User: The target is a glutaredoxin family protein from Aerococcus urinae.

Target sequence: MRKERWSMKKVIVYSKLSCPACLSVKSYIEGKGFEYIERDITVYEEEFLSLGYRSVPVIVIDGHEPIVGFNPIALEQALEGLENE

Starting minibinder: SLNLSPEARESLAAAKAALEKIAKKRGKDPDEVAEFFERNAGNRLAVLAFLAEVFDLDDFDDEEFEAWETFIREFNAFLDRAGLKDD

Structure prediction before any mutation:
Amino acid sequence: MRKERWSMKKVIVYSKLSCPACLSVKSYIEGKGFEYIERDITVYEEEFLSLGYRSVPVIVIDGHEPIVGFNPIALEQALEGLENE
Amino acid sequence: SLNLSPEARESLAAAKAALEKIAKKRGKDPDEVAEFFERNAGNRLAVLAFLAEVFDLDDFDDEEFEAWETFIREFNAFLDRAGLKDD
Repeated sequence: MRKERWSMKKVIVYSKLSCPACLSVKSYIEGKGFEYIERDITVYEEEFLSLGYRSVPVIVIDGHEPIVGFNPIALEQALEGLENE
Repeated sequence: SLNLSPEARESLAAAKAALEKIAKKRGKDPDEVAEFFERNAGNRLAVLAFLAEVFDLDDFDDEEFEAWETFIREFNAFLDRAGLKDD
């Protein structure tokens, strides 16, 4: 039985290649010291569309509504929420 | 009042140069963009919020995207080397 904690909240970034906003989002999250799961929408298309979005980036953070596009203010607020947990 | 290491100064200068390149290509005033960046360089949120508003990130060509990659890399390096906005 594993004893390590697995309660870390997930950050998922839906992205594509050659996307400046996607690069900016990933870099912002990395710069704040958070890990994230990247999902390229060319691979995760059905999952992505089922969320009701049609453009990247979309950032899904546990306990928050998804963030659309590069919005540093919204990202900062959501990430601070994770730190305070 | 900044006592920046040579490495931090180098990263700041490289980040600034990358922004000036993008501004020139987009018909923005490169001096105005660079001045805002230098004035606010220790504040990741303020810098990125400003640049997201001023530059249309979705409409970058390959050269602008390369410069943006350089800016992101060097700005992050600057913040790390200067010990700013780590929280």

Reply: All structures and binding effects here are model predictions, not experimental findings.

User: Binder S11 and K25, in helix 1, make no lasting target contact. Does S11H with K25R weaken binding?

Reply: No, predicted binding looks unaffected. Neither new side chain engages the target, which probably explains it. The starting design remains the reference, the best so far.

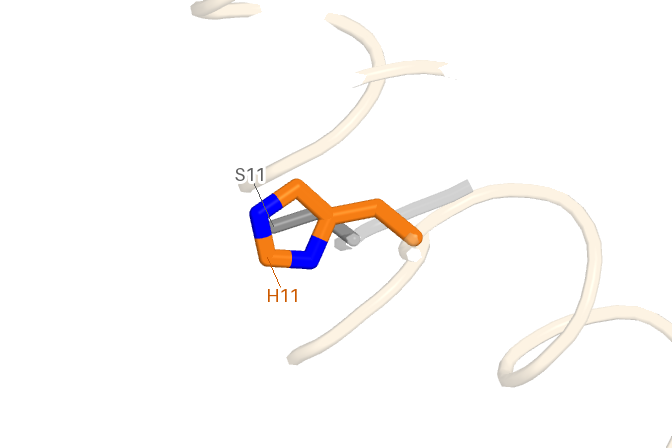
S11H, with the old side chain gray and the new orange; target residues, otherwise blue, are too distant to appear. Only one of the repeated predictions is pictured each time, with dashes for its possible hydrogen bonds; only those that persist from model to model count as bonds in the text.

User: Binder R44 in helix 3 rests on target Y28, and binder E69 in helix 4 on target L23. Is R44F with E69D likely to gain or lose affinity?

Reply: Likely to lose a great deal. The mutant has no reliable docked structure, so contacts cannot show which mutation is responsible.

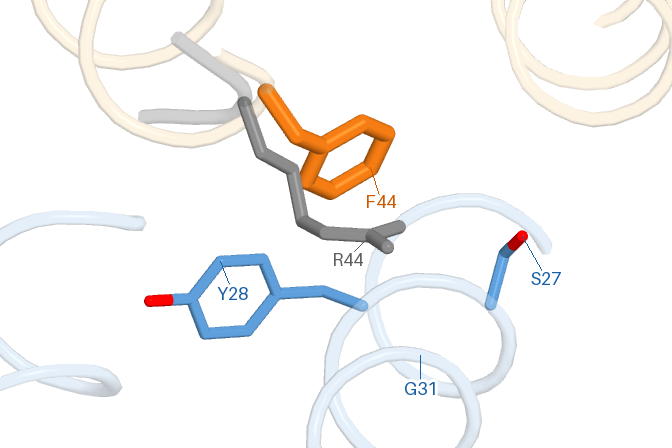
R44F beside target S27, Y28 and G31.

User: Binder L45 touches target P72, I73 and E76, while F65 in helix 4 covers target S18, C19, P20 and L23. With L45R and F65E, is the binder less sticky?

Reply: Yes, it is predicted to be far less sticky. No convincing binding mode emerges, plausibly because two hydrophobic contacts give way to charges that are costly to bury.

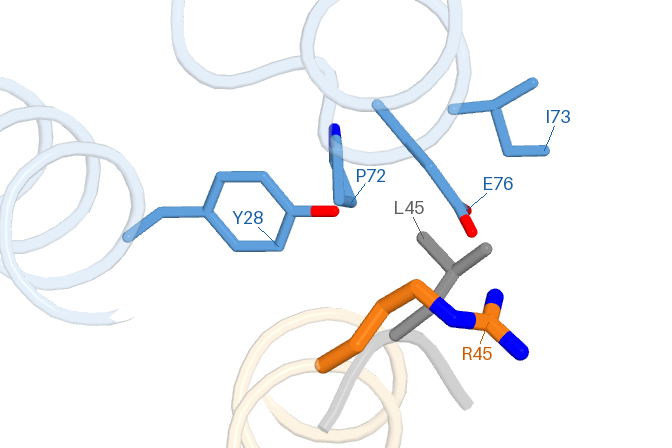
L45R with target Y28, P72, I73 and E76.

User: At those same binder positions, is R44H with L45F and F65L an improvement over the reference?

Reply: No, it is a predicted step backward. H44 hydrogen-bonds to target S27, F45 trades target E76 for Y28, and L65 keeps only target S18 and P20. Binder W68 gains target L23 but loses its hydrogen bond to S24. That loss and the thinner packing at 65 may both contribute.

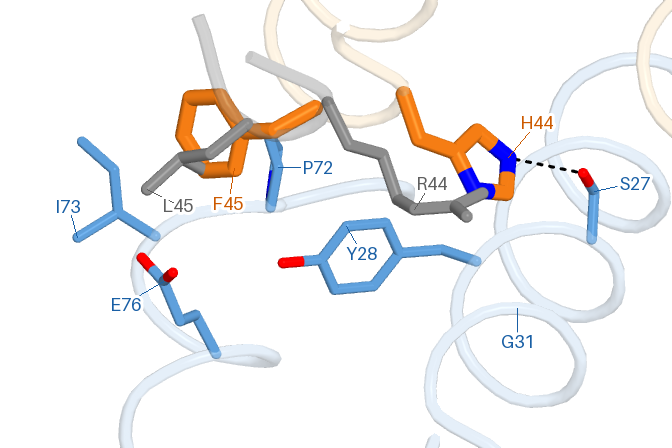
L45F and R44H among target S27, Y28, P72, I73 and E76.

User: Binder L48 in helix 3 meets target Y28, F70 and P72, and E69 meets target L23. How would L48W with E69L change the interaction?

Reply: It would strengthen it, by prediction, and this mutant becomes the reference. W48 keeps those partners and adds target S24, while L69 still meets L23. Binder L45 gains target Y28 and A52 gains target P72, though F65 loses target C19. The broad indole may fill this aromatic patch better, but neither mutation is tested alone.

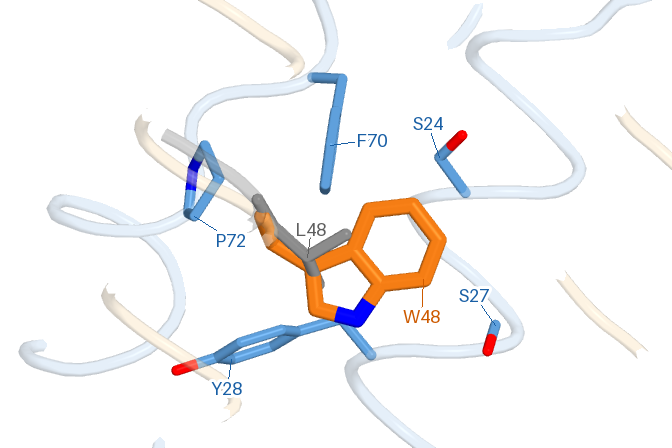
L48W against target S24, S27, Y28, F70 and P72.

User: Binder L45 now contacts target Y28, P72, I73 and E76, and loop residue D86 grazes target G31 and K32. Does L45Y with D86L weaken binding?

Reply: Yes, predicted binding falls sharply. The binder cannot be placed with confidence; tyrosine may be too bulky or polar for the leucine's site.

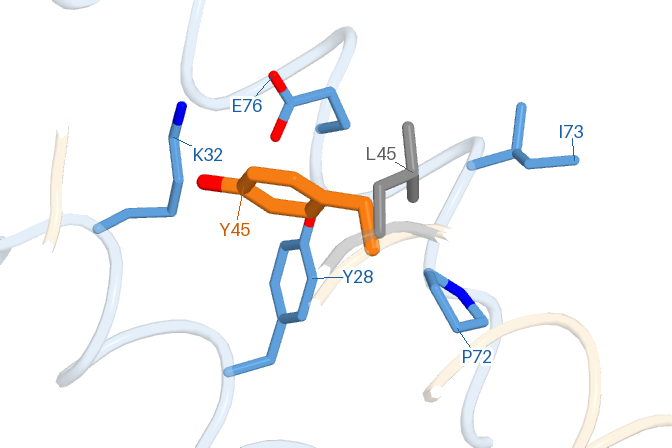
L45Y, overlaid on the reference pose, with target Y28, K32, P72, I73 and E76.

User: Binder R44 lies against target Y28 and G31, and W48 against target S24, Y28, F70 and P72. Is R44L with W48F likely to gain or lose affinity?

Reply: Likely to lose it. Both keep their partners, and L44 adds target K32. Binder F65 regains target C19, and I72 shifts from target L23 to S27. These contacts do not explain the loss, though the smaller ring may fill less space.

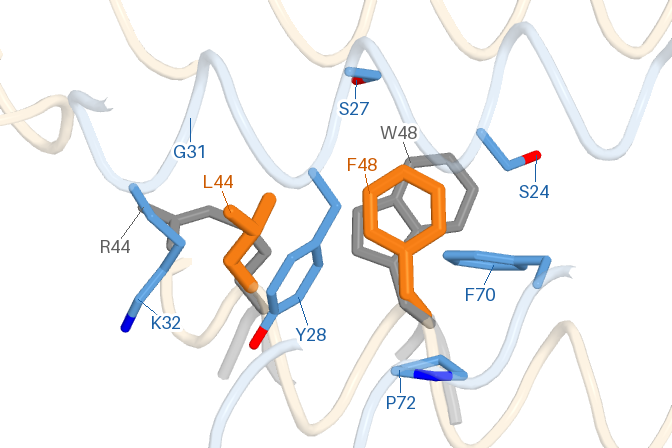
W48F and R44L near target S24, Y28, G31, K32, F70 and P72.

User: Binder A52 in helix 3 touches target F70 and P72, and loop residue L57 touches target A21 and F70. Do A52Y and L57A make the binder less sticky?

Reply: Yes, much less sticky in the prediction, with no dependable pose. Tyrosine may crowd a tight spot, while alanine may strip hydrophobic cover from target F70.

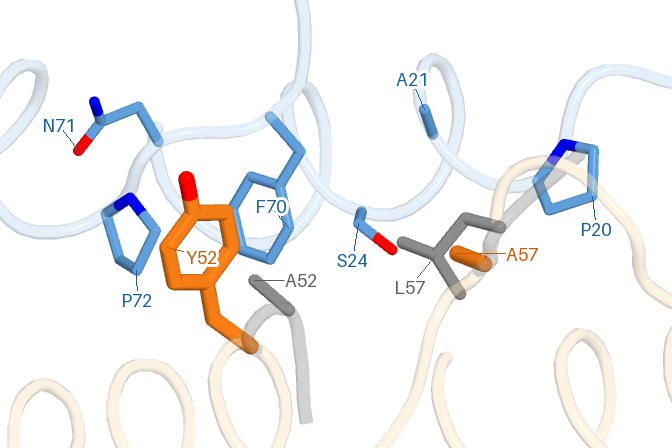
A52Y and L57A around target A21, F70 and P72.

User: Binder W48 sits on its aromatic patch, A49 brushes target P72, and F75 in helix 4 has no stable target contact. Is W48F with A49V and F75Y an improvement?

Reply: No, it is a large predicted step backward. V49 reaches target P72 and I73, but F48 loses target S24, and Y75 stays uninvolved. Binder L45, A52 and I72 lose target I73, P72 and L23, respectively. The smaller ring and branched valine might unseat helix 3.

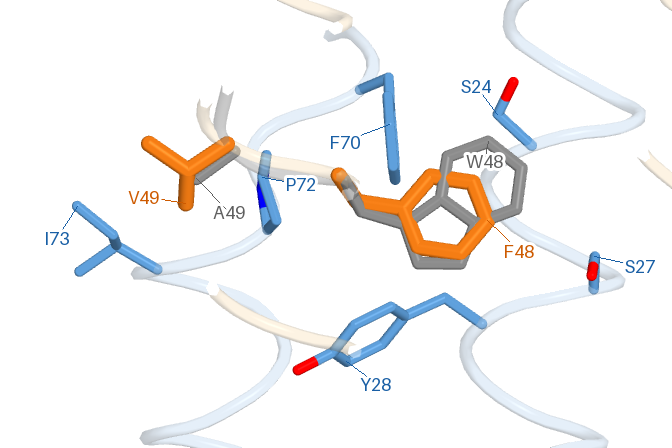
W48F and A49V with target S24, Y28, F70, P72 and I73.

User: Binder D80 in helix 4 lacks a steady partner, and D86 skims target G31 and K32. How would D80E with D86N change the interaction?

Reply: It is expected to strengthen it, making this the new reference. Neither new residue holds a target contact, so the interface offers no clear explanation.

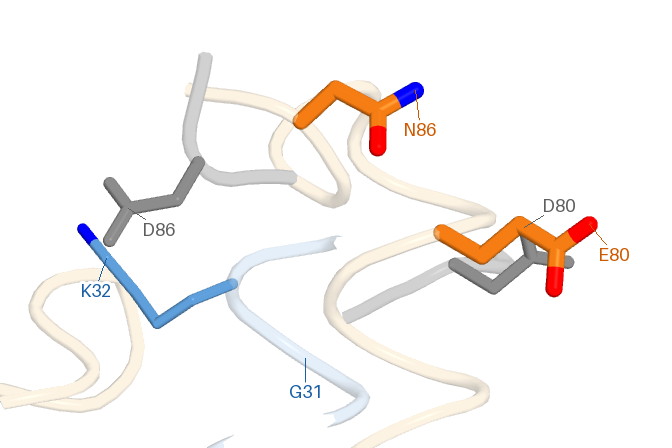
D86N and D80E with target G31 and K32.

User: Binder R44 now touches target Y28, G31 and K32, hydrogen-bonding to the G31 backbone, while L45 meets target P72, I73 and E76. Does R44K with L45E weaken binding?

Reply: Yes, severely, according to the prediction, and no trustworthy pose remains. Glutamate probably suits neither the hydrophobic surface nor the negative charge of target E76, though lysine may share the blame.

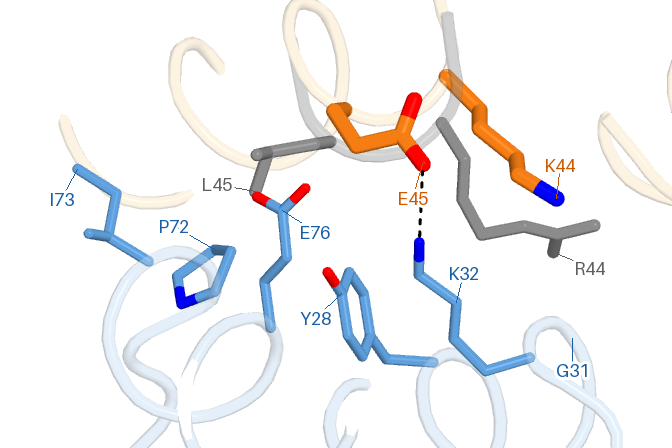
L45E and R44K beside target Y28, G31, K32, P72, I73 and E76.

User: Binder A14 in helix 1 is off the interface, R44 has those same contacts, and N76 in helix 4 hydrogen-bonds to target S27. Are A14R, R44L and N76K together likely to gain or lose affinity?

Reply: Likely neither; predicted affinity holds. R14 makes no lasting contact, L44 covers target Y28, G31 and K32, and K76 only grazes target E30. Both hydrogen bonds disappear, suggesting they are dispensable here.

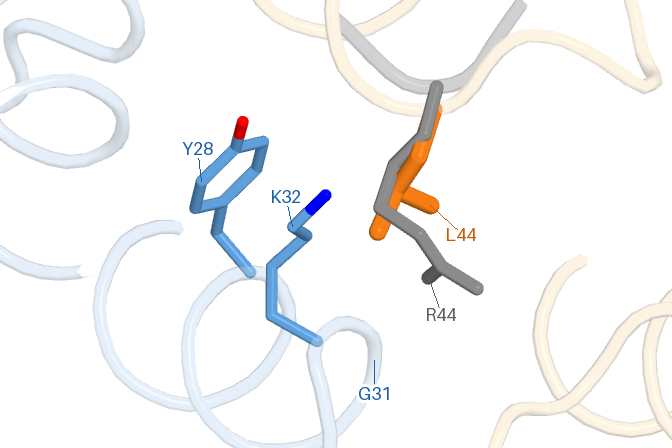
R44L against target Y28, G31 and K32.

User: With only R44L and N76K, replacing the same contacts, is the binder less sticky than the reference?

Reply: No, it is modelled as about equally sticky, and the reference stays. The contacts match the previous mutant's, so A14R appears to add nothing.

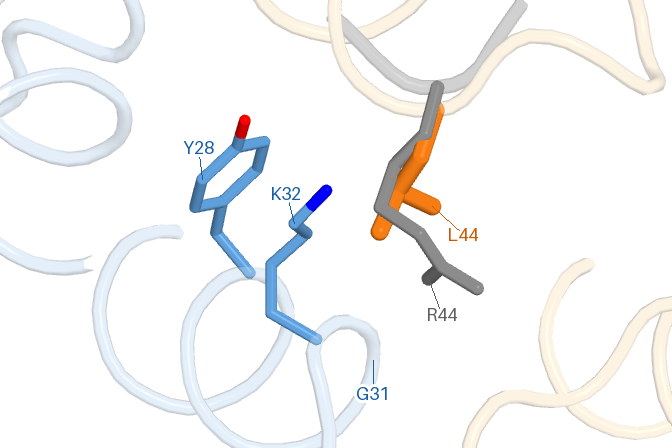
R44L with target Y28, G31 and K32.

User: Binder R26 in helix 1 has no regular target partner, L69 brushes target L23, and N76 bonds to target S27. Is R26K with L69E and N76K an improvement?

Reply: Yes, a predicted improvement, and the new reference. The restored E69 still brushes target L23, while neither lysine makes a steady contact. The contacts leave the gain unexplained, but leucine at 69 seems unnecessary.

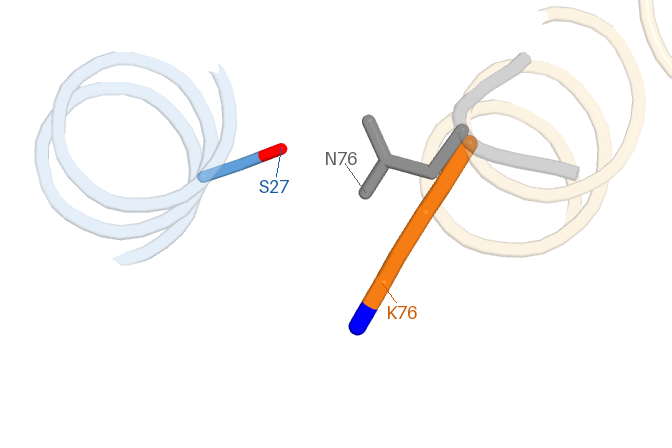
N76K near target S27.

User: Binder E35 in helix 2 and loop residue N43 make no stable target contact. How would E35D with N43S change the interaction?

Reply: It likely wouldn't change its predicted strength, so neither is kept. Both stay off the target. Binder R44 and L45 lose target Y28, and W48 loses target S27, apparently at little cost.

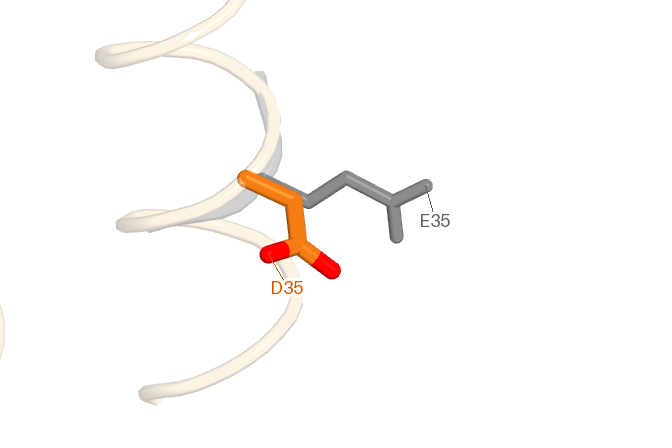
E35D, with no target residue close enough to draw.

User: Binder A34, also in helix 2, is likewise off the interface. Does A34G with E35D weaken binding?

Reply: No, computed binding looks unaffected, probably because neither new residue engages the target. The reference stands.

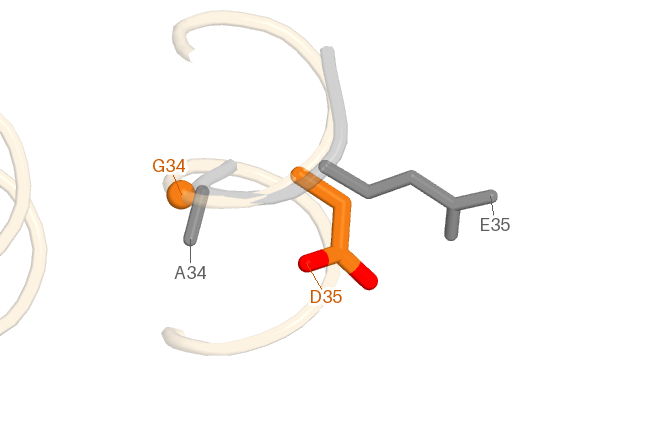
A34G and E35D, with no target residue in range.

User: Which design is best overall, and what does this target want from a binder?

Reply: The best carries R26K, L48W, N76K, D80E and D86N. It is predicted to bind far better than the start, with a confidently modelled interface.

Final sequence: SLNLSPEARESLAAAKAALEKIAKKKGKDPDEVAEFFERNAGNRLAVWAFLAEVFDLDDFDDEEFEAWETFIREFKAFLERAGLKND

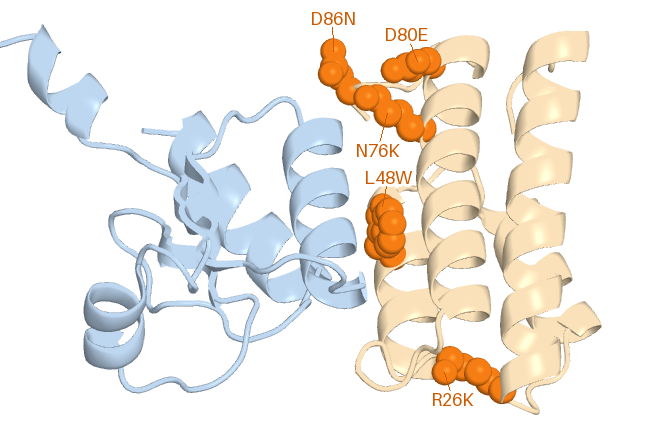
The final complex, with the target pale blue, the binder pale orange and side chains changed from the start as orange spheres.

The predictions favor a hydrophobic helix 3 face over target Y28, F70, P72 and I73: leucine at 45, tryptophan at 48 and a small alanine at 52. Binder R44 bonds to the target G31 backbone, although leucine there can be tolerated.

They also favor keeping nonpolar cover nearby: binder L57 on target A21 and F70, F60 on target P20, F65 across target S18, C19, P20 and L23, and I72 on target L23. Binder W68 adds hydrogen bonds to target S24 and the P20 backbone.

They disfavor charged or aromatic residues at 45, phenylalanine at 48, leucine or glutamate at 65, and the pairs A52Y with L57A and R44F with E69D. Every mutant combines mutations, so these single-position preferences remain inferences.